Mutating a nanobody against a CYTH domain protein

The target is a CYTH domain-containing protein from the Bacteroidota/Chlorobiota group.

Target sequence: MAQNLELKVRVNSHESFKKILKAISAEYKGVLLQKDTYYNYKKGLLKLRSVNGGFEFIKYLRDESADKRWSNYELIKITSQNAEEFLNDVFTVEAVVEKSRELYLYKNTRIHLDTVKSLGNFIELETVVDEKGQSDAEERYWEIFDLLNLSAYDEIKSSYRNLILKK

Starting nanobody, numbered sequentially along the chain: QVQLVETGGGSVQAGDSLTLSCAASERISNFFRMGWYRQVPGKEREPVAALIIKIDVTNYADSVEGRFTISRDNAKNTMYLRMSSLKPEDTAVYYCAALLRLRPSERYLYWGQGTQVTVSS

Co-folded model of the target and the binder:
């Protein structure tokens, strides 16, 4: 099965990229304010996601047969407004990733303009492989990659969580 | 093989203007994008200005917006960077780059050897 095409790069600011996105008429989808609180959890990855006034409690189990990939997850939605306070009292907080994400869409490629507290500014691309197949997805991915001049930046392979933990 | 040659670098005073040239060994219209980058010793190379030829769009880094102008002369196969109101922090080696896309998966990025710009306070 072909995988989606993904990229993360660190940038100094988003403004020059926004000018390009407007010039190519990329569809602006809004701002996502997201806070992920990661808890110390020996069986895998455990986090509380706060996004736009809602909470999701997400558990990923460690895949013993693969590298460090997380293959299973379970999610419950929490409506109680004290979810963060409650869970932070129960579990030890390991890391917090707090970000503002502006989302643009161009030919079904998602372009994330992220500002991450304590880490700075990033751009992420995600191009989904759909019924038109892998070659079409690669064409769409490389077009926006080149329009945004992303070859000028080094790819970041690490998650924001891992980048926070290394500080 | 595409070759890019920068000229026009030098030493100037703060507030002065300077124009860099990038002569290409083939037609500028063949490239998807051309641009200028700069590098200060000990720091990563950073983009300064781009001409996205496919869509006829220019783009500038925030730090140079309003002061620098990228342009081209197709007859001379030359791209220019006109730098006005220069500041000491503009001191760097300036590189010309060009992206050739023959097919979606056939992409080639070419670099010049660089030209020094030094701005004294």
């Amino acid at each position: 099965m072909a995988q989606n095409l993904e990229l993360k790069v660190r940038v100094n600011s988003h403004e020059s990229f926004k000018k390009i996105l407007k010039a190519i008429s990329a569809e602006y989808k809004g701002v996502l304010l997201q806070k992920d609180t990661y808890y110390n959890y020996k069986k895998g990855l455990l986090k509380l996601r706060s996004v736009n006034g809602g909470f999701e409690f997400i558990k990923y189990l460690r895949d013993e047969s693969a590298d460090k990939r997380w293959s299973n997850y379970e999610l419950i939605k929490i409506t109680s407004q004290n979810a963060e306070e409650f869970l932070n009292d129960v579990f030890t907080v390991e890391a917090v990733v707090e970000k503002s994400r502006e989302l643009y869409l161009y030919k079904n490629t998602r372009i994330h303009l992220d500002t991450v507290k304590s880490l700075g500014n990033f751009i992420e691309l995600e191009t989904v492989v759909d019924e038109k197949g892998q070659s079409d997805a690669e064409e769409r991915y490389w077009e926006i990659f080149d329009l945004l001049n992303l070859s000028a930046y080094d790819e970041i392979k690490s998650s924001y969580r891992n980048l926070i933990l290394k500080k | 093989q595409v070759q890019l040659v920068e000229t026009g670098g030098g030493s100037v005073q703060a507030g002065d203007s300077l124009t860099l040239s990038c002569a290409a060994s083939e037609r500028i219209s063949n490239f998807f994008r051309m641009g200028w980058y700069r590098q200060v010793p000990g720091k990563e190379r950073e983009p300064v200005a781009a001409l996205i030829i496919k869509i006829d769009v220019t783009n500038y880094a925030d730090s140079v917006e309003g002061r620098f102008t990228i342009s081209r002369d197709n007859a001379k196969n030359t791209m220019y960077l006109r730098m006005s109101s220069l500041k000491p922090e503009d001191t760097a080696v300036y590189y010309c780059a060009a992206l050739l896309r023959l097919r979606p998966s056939e992409r080639y990025l070419y670099w010049g050897q660089g030209t020094q710009v030094t701005v004294s306070s």

Nothing here has been tested in a lab, so every structure and every change in binding is a prediction.

1. Suppose you need a binder at least as good as the parent, meaning the best design so far. Does I52->T clear that bar? No, it is predicted to fall far short. In the parent, I52 of CDR2 rests against I20 on a target helix, and with threonine the complex cannot be placed reliably. A smaller, more polar side chain is probably a poor partner for that hydrophobic spot.

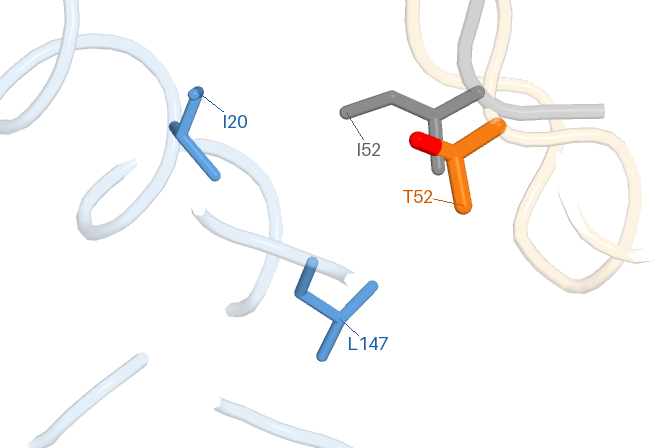
I52->T beside target I20 and L147, with the old side chain gray, the new one orange and the target's residues blue. These views use one predicted model apiece and draw its polar contacts as dashes; some don't hold up in repeat predictions, and the text doesn't count them.

2. True or false: F32->L weakens binding. True, and by a wide margin in the prediction. The ring of F32 in CDR1 lies against the target's D146 and L147, while the leucine variant has no dependable binding position. Leucine is also hydrophobic, so the size or flat shape of the ring may be what matters.

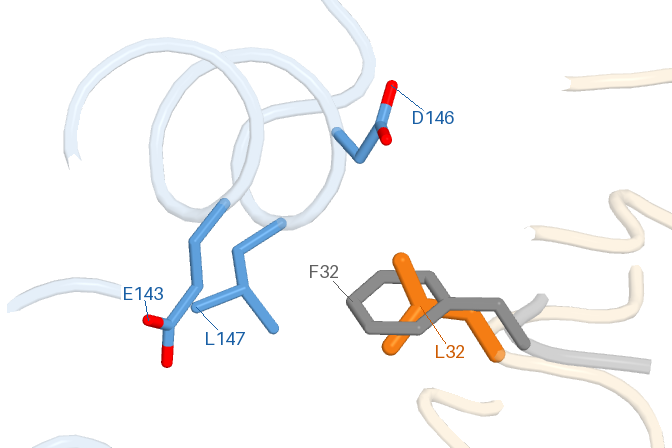
F32->L with target E143, D146 and L147.

3. Which way does affinity move with I52->L? Downward, as modelled. Leucine matches isoleucine in size and greasiness but branches farther from the backbone. The parent's contact with target I20 gives way to an uncertain docking, which suggests that this CDR2 position is sensitive to shape.

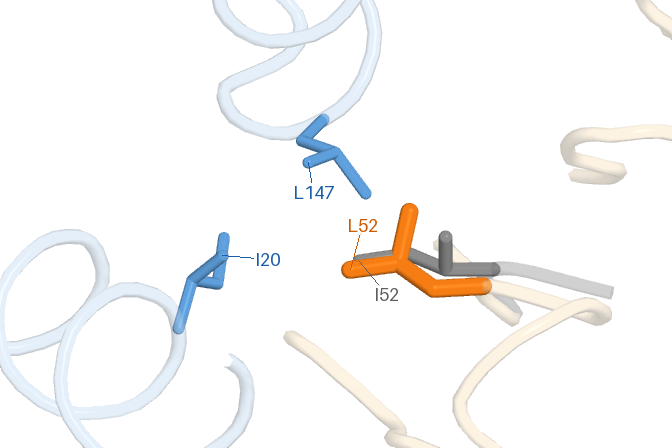
I52->L near target I20 and L147.

4. Does K54->L at least keep up with the parent? No, its computed binding is much weaker. K54 in CDR2 forms a salt bridge with the target's E143. Leucine has no charge to offer that acid, a plausible reason why no convincing complex emerges.

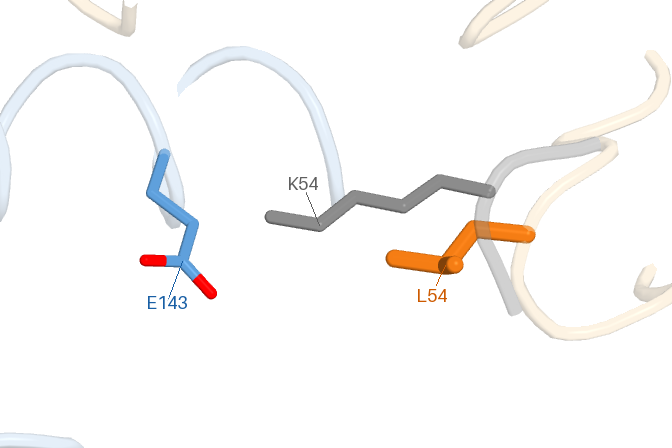
K54->L opposite target E143.

5. True or false: F31->N + R33->T makes a weaker binder. True, it is predicted to be far weaker. Within CDR1, F31 has no lasting contact with the target, whereas R33 hydrogen bonds to the backbone of target D146 and both bonds to and leans on N149. The variant's placement is unreliable, and this round alone cannot say which mutation is responsible.

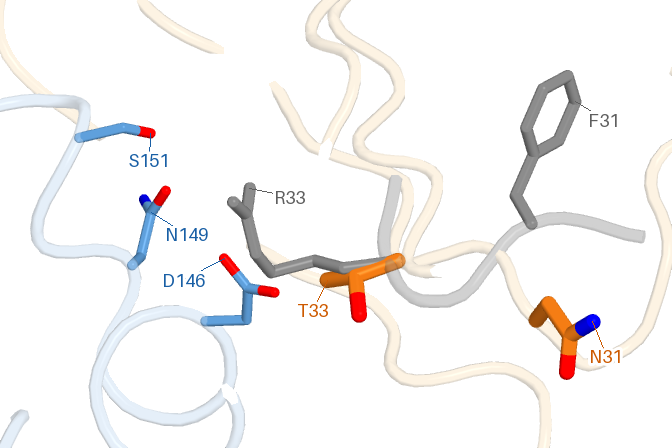
F31->N + R33->T laid onto the parent's pose, with target D146, N149 and S151.

6. Where does N59->R take the affinity? Sharply down, by prediction. N59 in CDR2 nestles against the target's S16 and I20 and hydrogen bonds to the S16 backbone. Arginine leaves the binding position unresolved, perhaps because a long, charged side chain fits poorly so close to the helix.

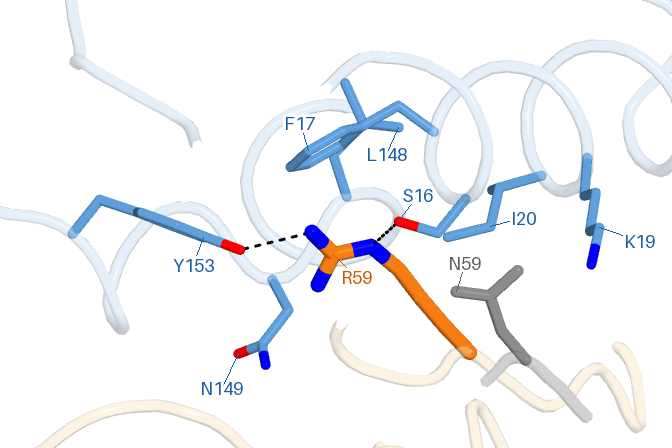
N59->R among target S16, K19, I20 and N149.

7. Is P104->I at least as good as the parent? Yes, the two are predicted to be about level. P104 in CDR3 touches only target E139, and isoleucine reaches E138 and W142 as well. Elsewhere, the binder's I52 picks up target L147 while its R107 stops packing against D146. The extra contacts bring no clear gain, so the parent stays.

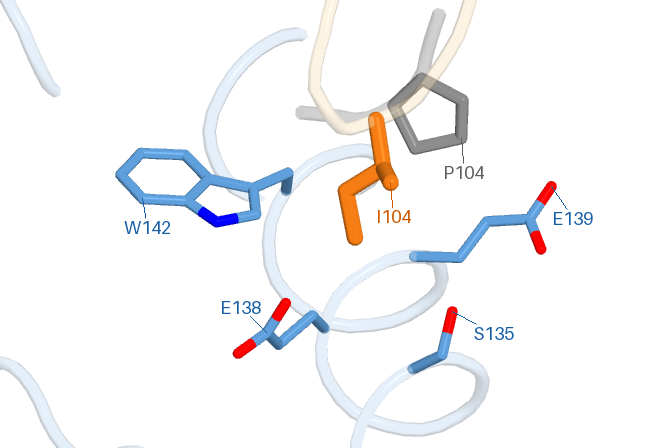
P104->I against target E138, E139 and W142.

8. True or false: I52->M loosens the binder's hold. True, the expected loss is large. Methionine is hydrophobic but unbranched and flexible, and the parent's fit against target I20 is replaced by no trustworthy arrangement. As with leucine, hydrophobicity alone seems insufficient here.

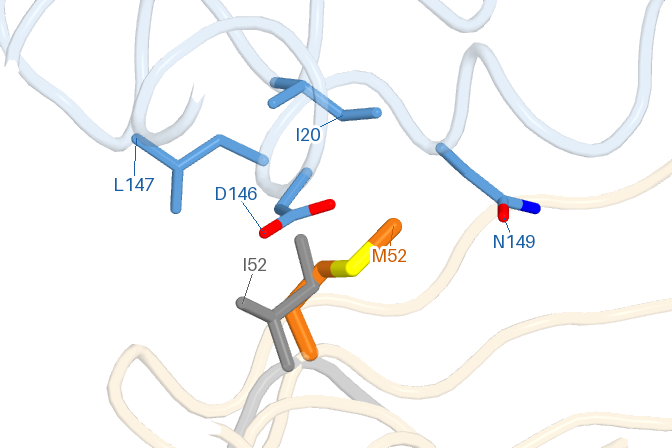
I52->M with target I20, L147 and N149.

9. In which direction does F32->N + I52->V shift affinity? Steeply downward, in the calculation. Asparagine removes the ring that covers target D146 and L147, and valine shortens the side chain that meets target I20. The complex cannot be modelled with confidence. Both positions have already proved sensitive, so either mutation could be to blame.

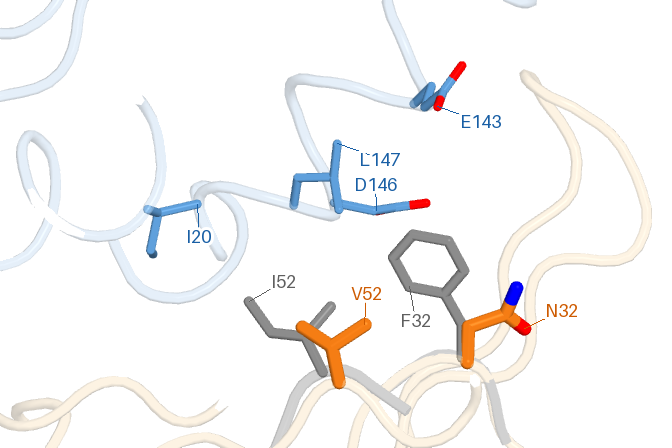
F32->N + I52->V laid onto the parent's pose, with target I20, D146 and L147.

10. Does R33->T by itself meet the parent's standard? Yes, it is predicted to surpass it, and it becomes the new parent. Threonine gives up the arginine's hydrogen bonds and only grazes target D146 and N149. The binder's I55 now reaches target I24, and N59 gains a hydrogen bond to S16 but packs against it no longer. The bond from binder Y37 to target N149 also goes, as does the contact of I52 with I20. These trades do not readily explain the gain, though a shorter side chain may let the surfaces settle better. The loss in round 5 now points to F31->N, alone or in combination.

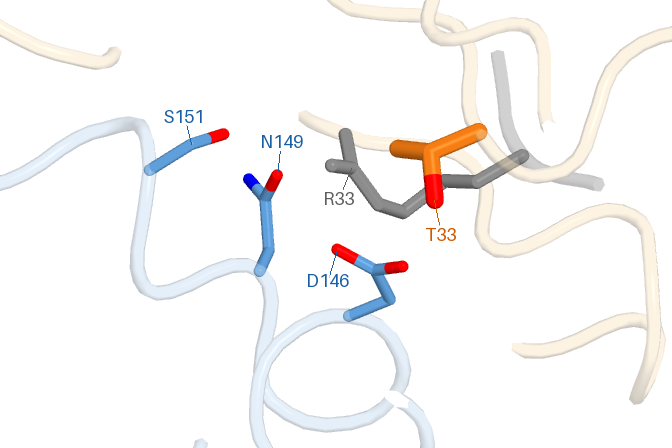
R33->T near target D146, N149 and S151.

11. True or false: S105->L weakens binding. False, the modelled binding strengthens, and this variant takes over as parent. S105 in CDR3 has no steady partner, whereas leucine reaches the target's E138, probably using the hydrocarbon stretch of the glutamate as a packing surface. The binder's N59 also regains its packing against target S16, while R107 loses touch with F145.

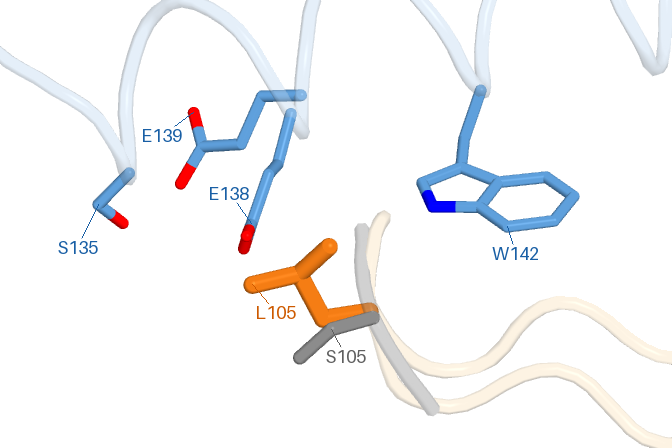
S105->L beside target E138, E139 and W142.

12. Which way does affinity go when F32->L is made on this parent? Far down, according to the prediction. Leucine keeps the CDR1 contact with target D146 but misses L147, and the binder's I55 loses L147 too. The ring thus appears to support a small hydrophobic cluster around that target leucine.

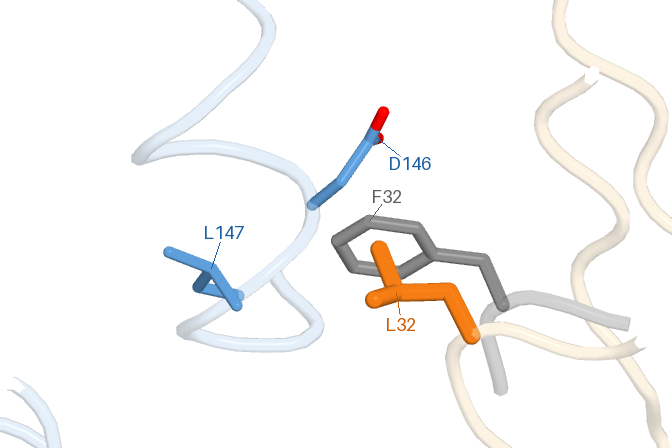
F32->L with target D146 and L147.

13. Can P104->V match or beat the parent? No, its predicted binding is weaker. Valine touches target E139 just as proline does, so the contacts do not explain the drop. Proline may help shape CDR3, although isoleucine was tolerated here on an earlier parent.

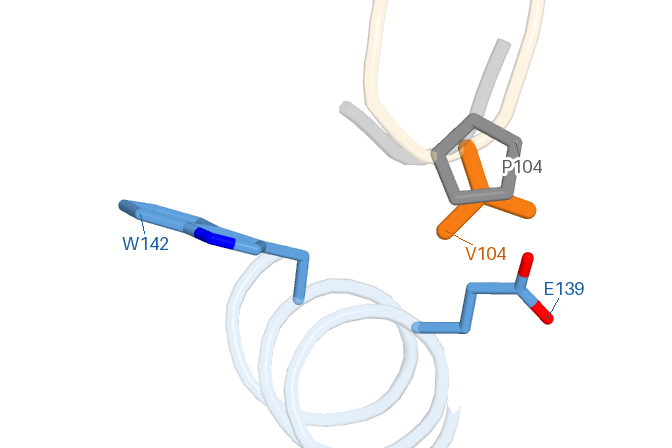
P104->V near target E139 and W142.

14. True or false: F32->K lowers affinity. True, as computed. Lysine stays against target D146 but forms no salt bridge with it, and it lets go of L147. The binder's I52 gains target L147 and N149, and R101 gains W142, but L99 and R107 stop packing against D146 and R107 also leaves W142. A positive charge seems a poor substitute for the ring, even beside an acid.

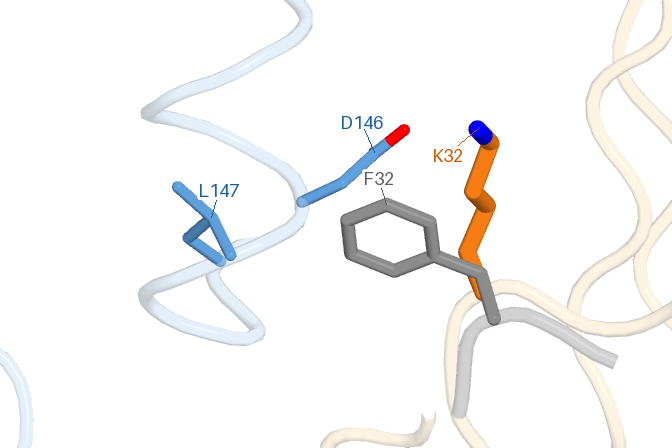
F32->K with target D146 and L147.

15. Up or down with P104->L + L105->F? The predicted affinity drops a long way. Leucine at 104 loses the proline's contact with target E139 and finds no stable replacement, while phenylalanine at 105 meets target W142 instead of E138. This part of CDR3 may sit badly with two bulkier residues, but their effects cannot be separated.

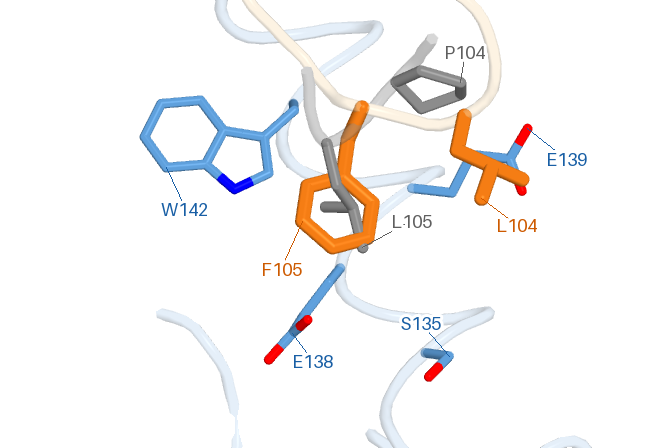
P104->L + L105->F facing target E138, E139 and W142.

16. Does R101->H hold its own against the parent? Yes, it is expected to bind about as well. R101 in CDR3 lies against target D146 and forms a salt bridge with it. Histidine keeps the packing and offers a hydrogen bond instead, which apparently serves equally well. With no clear advantage, the mutation is not kept.

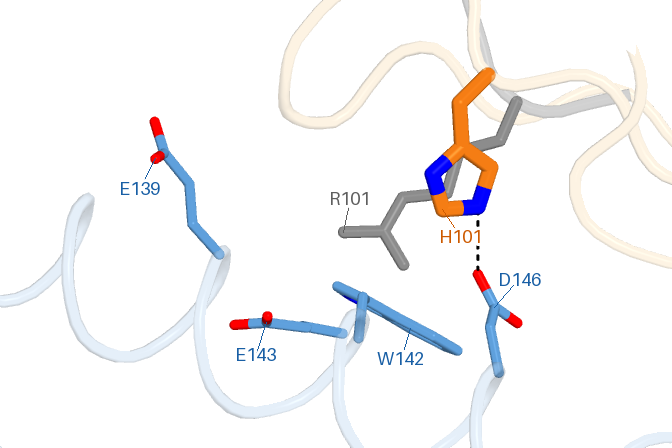
R101->H beside target W142, E143 and D146.

17. True or false: N59->I + L109->K gives a weaker binder. False, it is predicted to bind more tightly, and both mutations pass into the parent. Isoleucine keeps the CDR2 contacts with target S16 and I20, and its nonpolar side chain plausibly suits I20. In CDR3, lysine hydrogen bonds to target S151, which leucine only brushes. The binder's I52 also gains target N149, and the backbone of its Y60 bonds to S16. Neither mutation is tried alone, so the credit belongs to the pair.

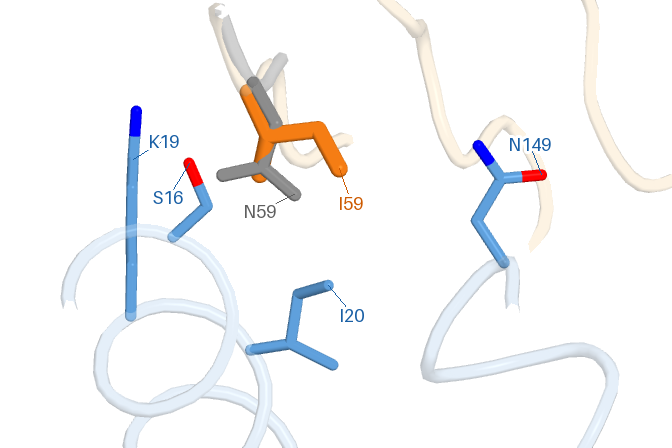
N59->I with target S16, K19 and I20.

18. How does affinity respond to I59->F + L105->F? It falls steeply in the prediction. Phenylalanine at 59 adds target F17 to S16 and I20, while the one at 105 keeps target E138 and W142 but loses E139. The binder's K54 regains its salt bridge with E143, yet P47 parts from target Y153, V57 from K19, and the T58 backbone loses its hydrogen bond to K19. The larger rings may push neighboring residues away, though neither can be blamed individually.

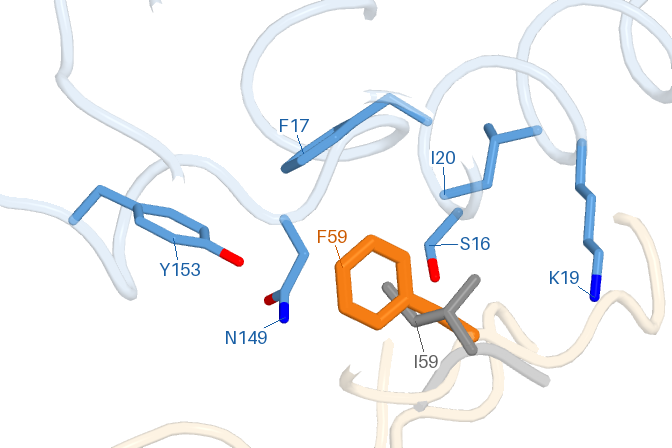
I59->F among target S16, F17, K19 and I20.

The best design is the one from round 17, carrying R33->T + N59->I + S105->L + L109->K. It is predicted to bind far better than the starting nanobody, and its interface is modelled with confidence.

Final sequence: QVQLVETGGGSVQAGDSLTLSCAASERISNFFTMGWYRQVPGKEREPVAALIIKIDVTIYADSVEGRFTISRDNAKNTMYLRMSSLKPEDTAVYYCAALLRLRPLERYKYWGQGTQVTVSS

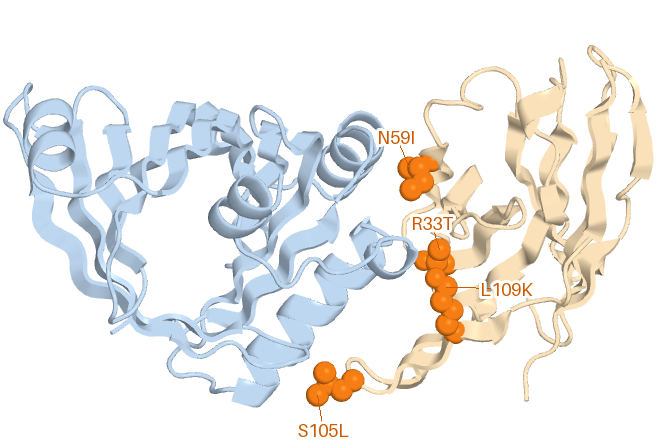
The whole final complex, with the target pale blue, the binder pale orange and the side chains that differ from the start as orange spheres.

What does this target want from a binder? The predictions favor well-fitted hydrophobic side chains along its helices: phenylalanine at binder position 32 over target D146 and L147, isoleucine at 52 beside L147 and N149, I55 against I24 and L147, and leucine at 105 across E138, E139 and W142. Isoleucine at 59, against target S16 and I20, is favored together with lysine at 109, which bonds to S151.

Target D146 is the polar hub, forming salt bridges with the binder's R101 and R107, although histidine does about as well at 101. Backbone hydrogen bonds from binder T58 and Y60 hold target K19 and S16. The predictions also prefer a small threonine to arginine at binder position 33, and give no reason to replace proline at 104.

They argue against replacing F32 or I52, even with similar hydrophobic residues, and against leucine at 54, arginine at 59 or valine at 104. Asparagine at 31 and phenylalanine at 59 or 105 are suspect too, though each appears only in paired mutations.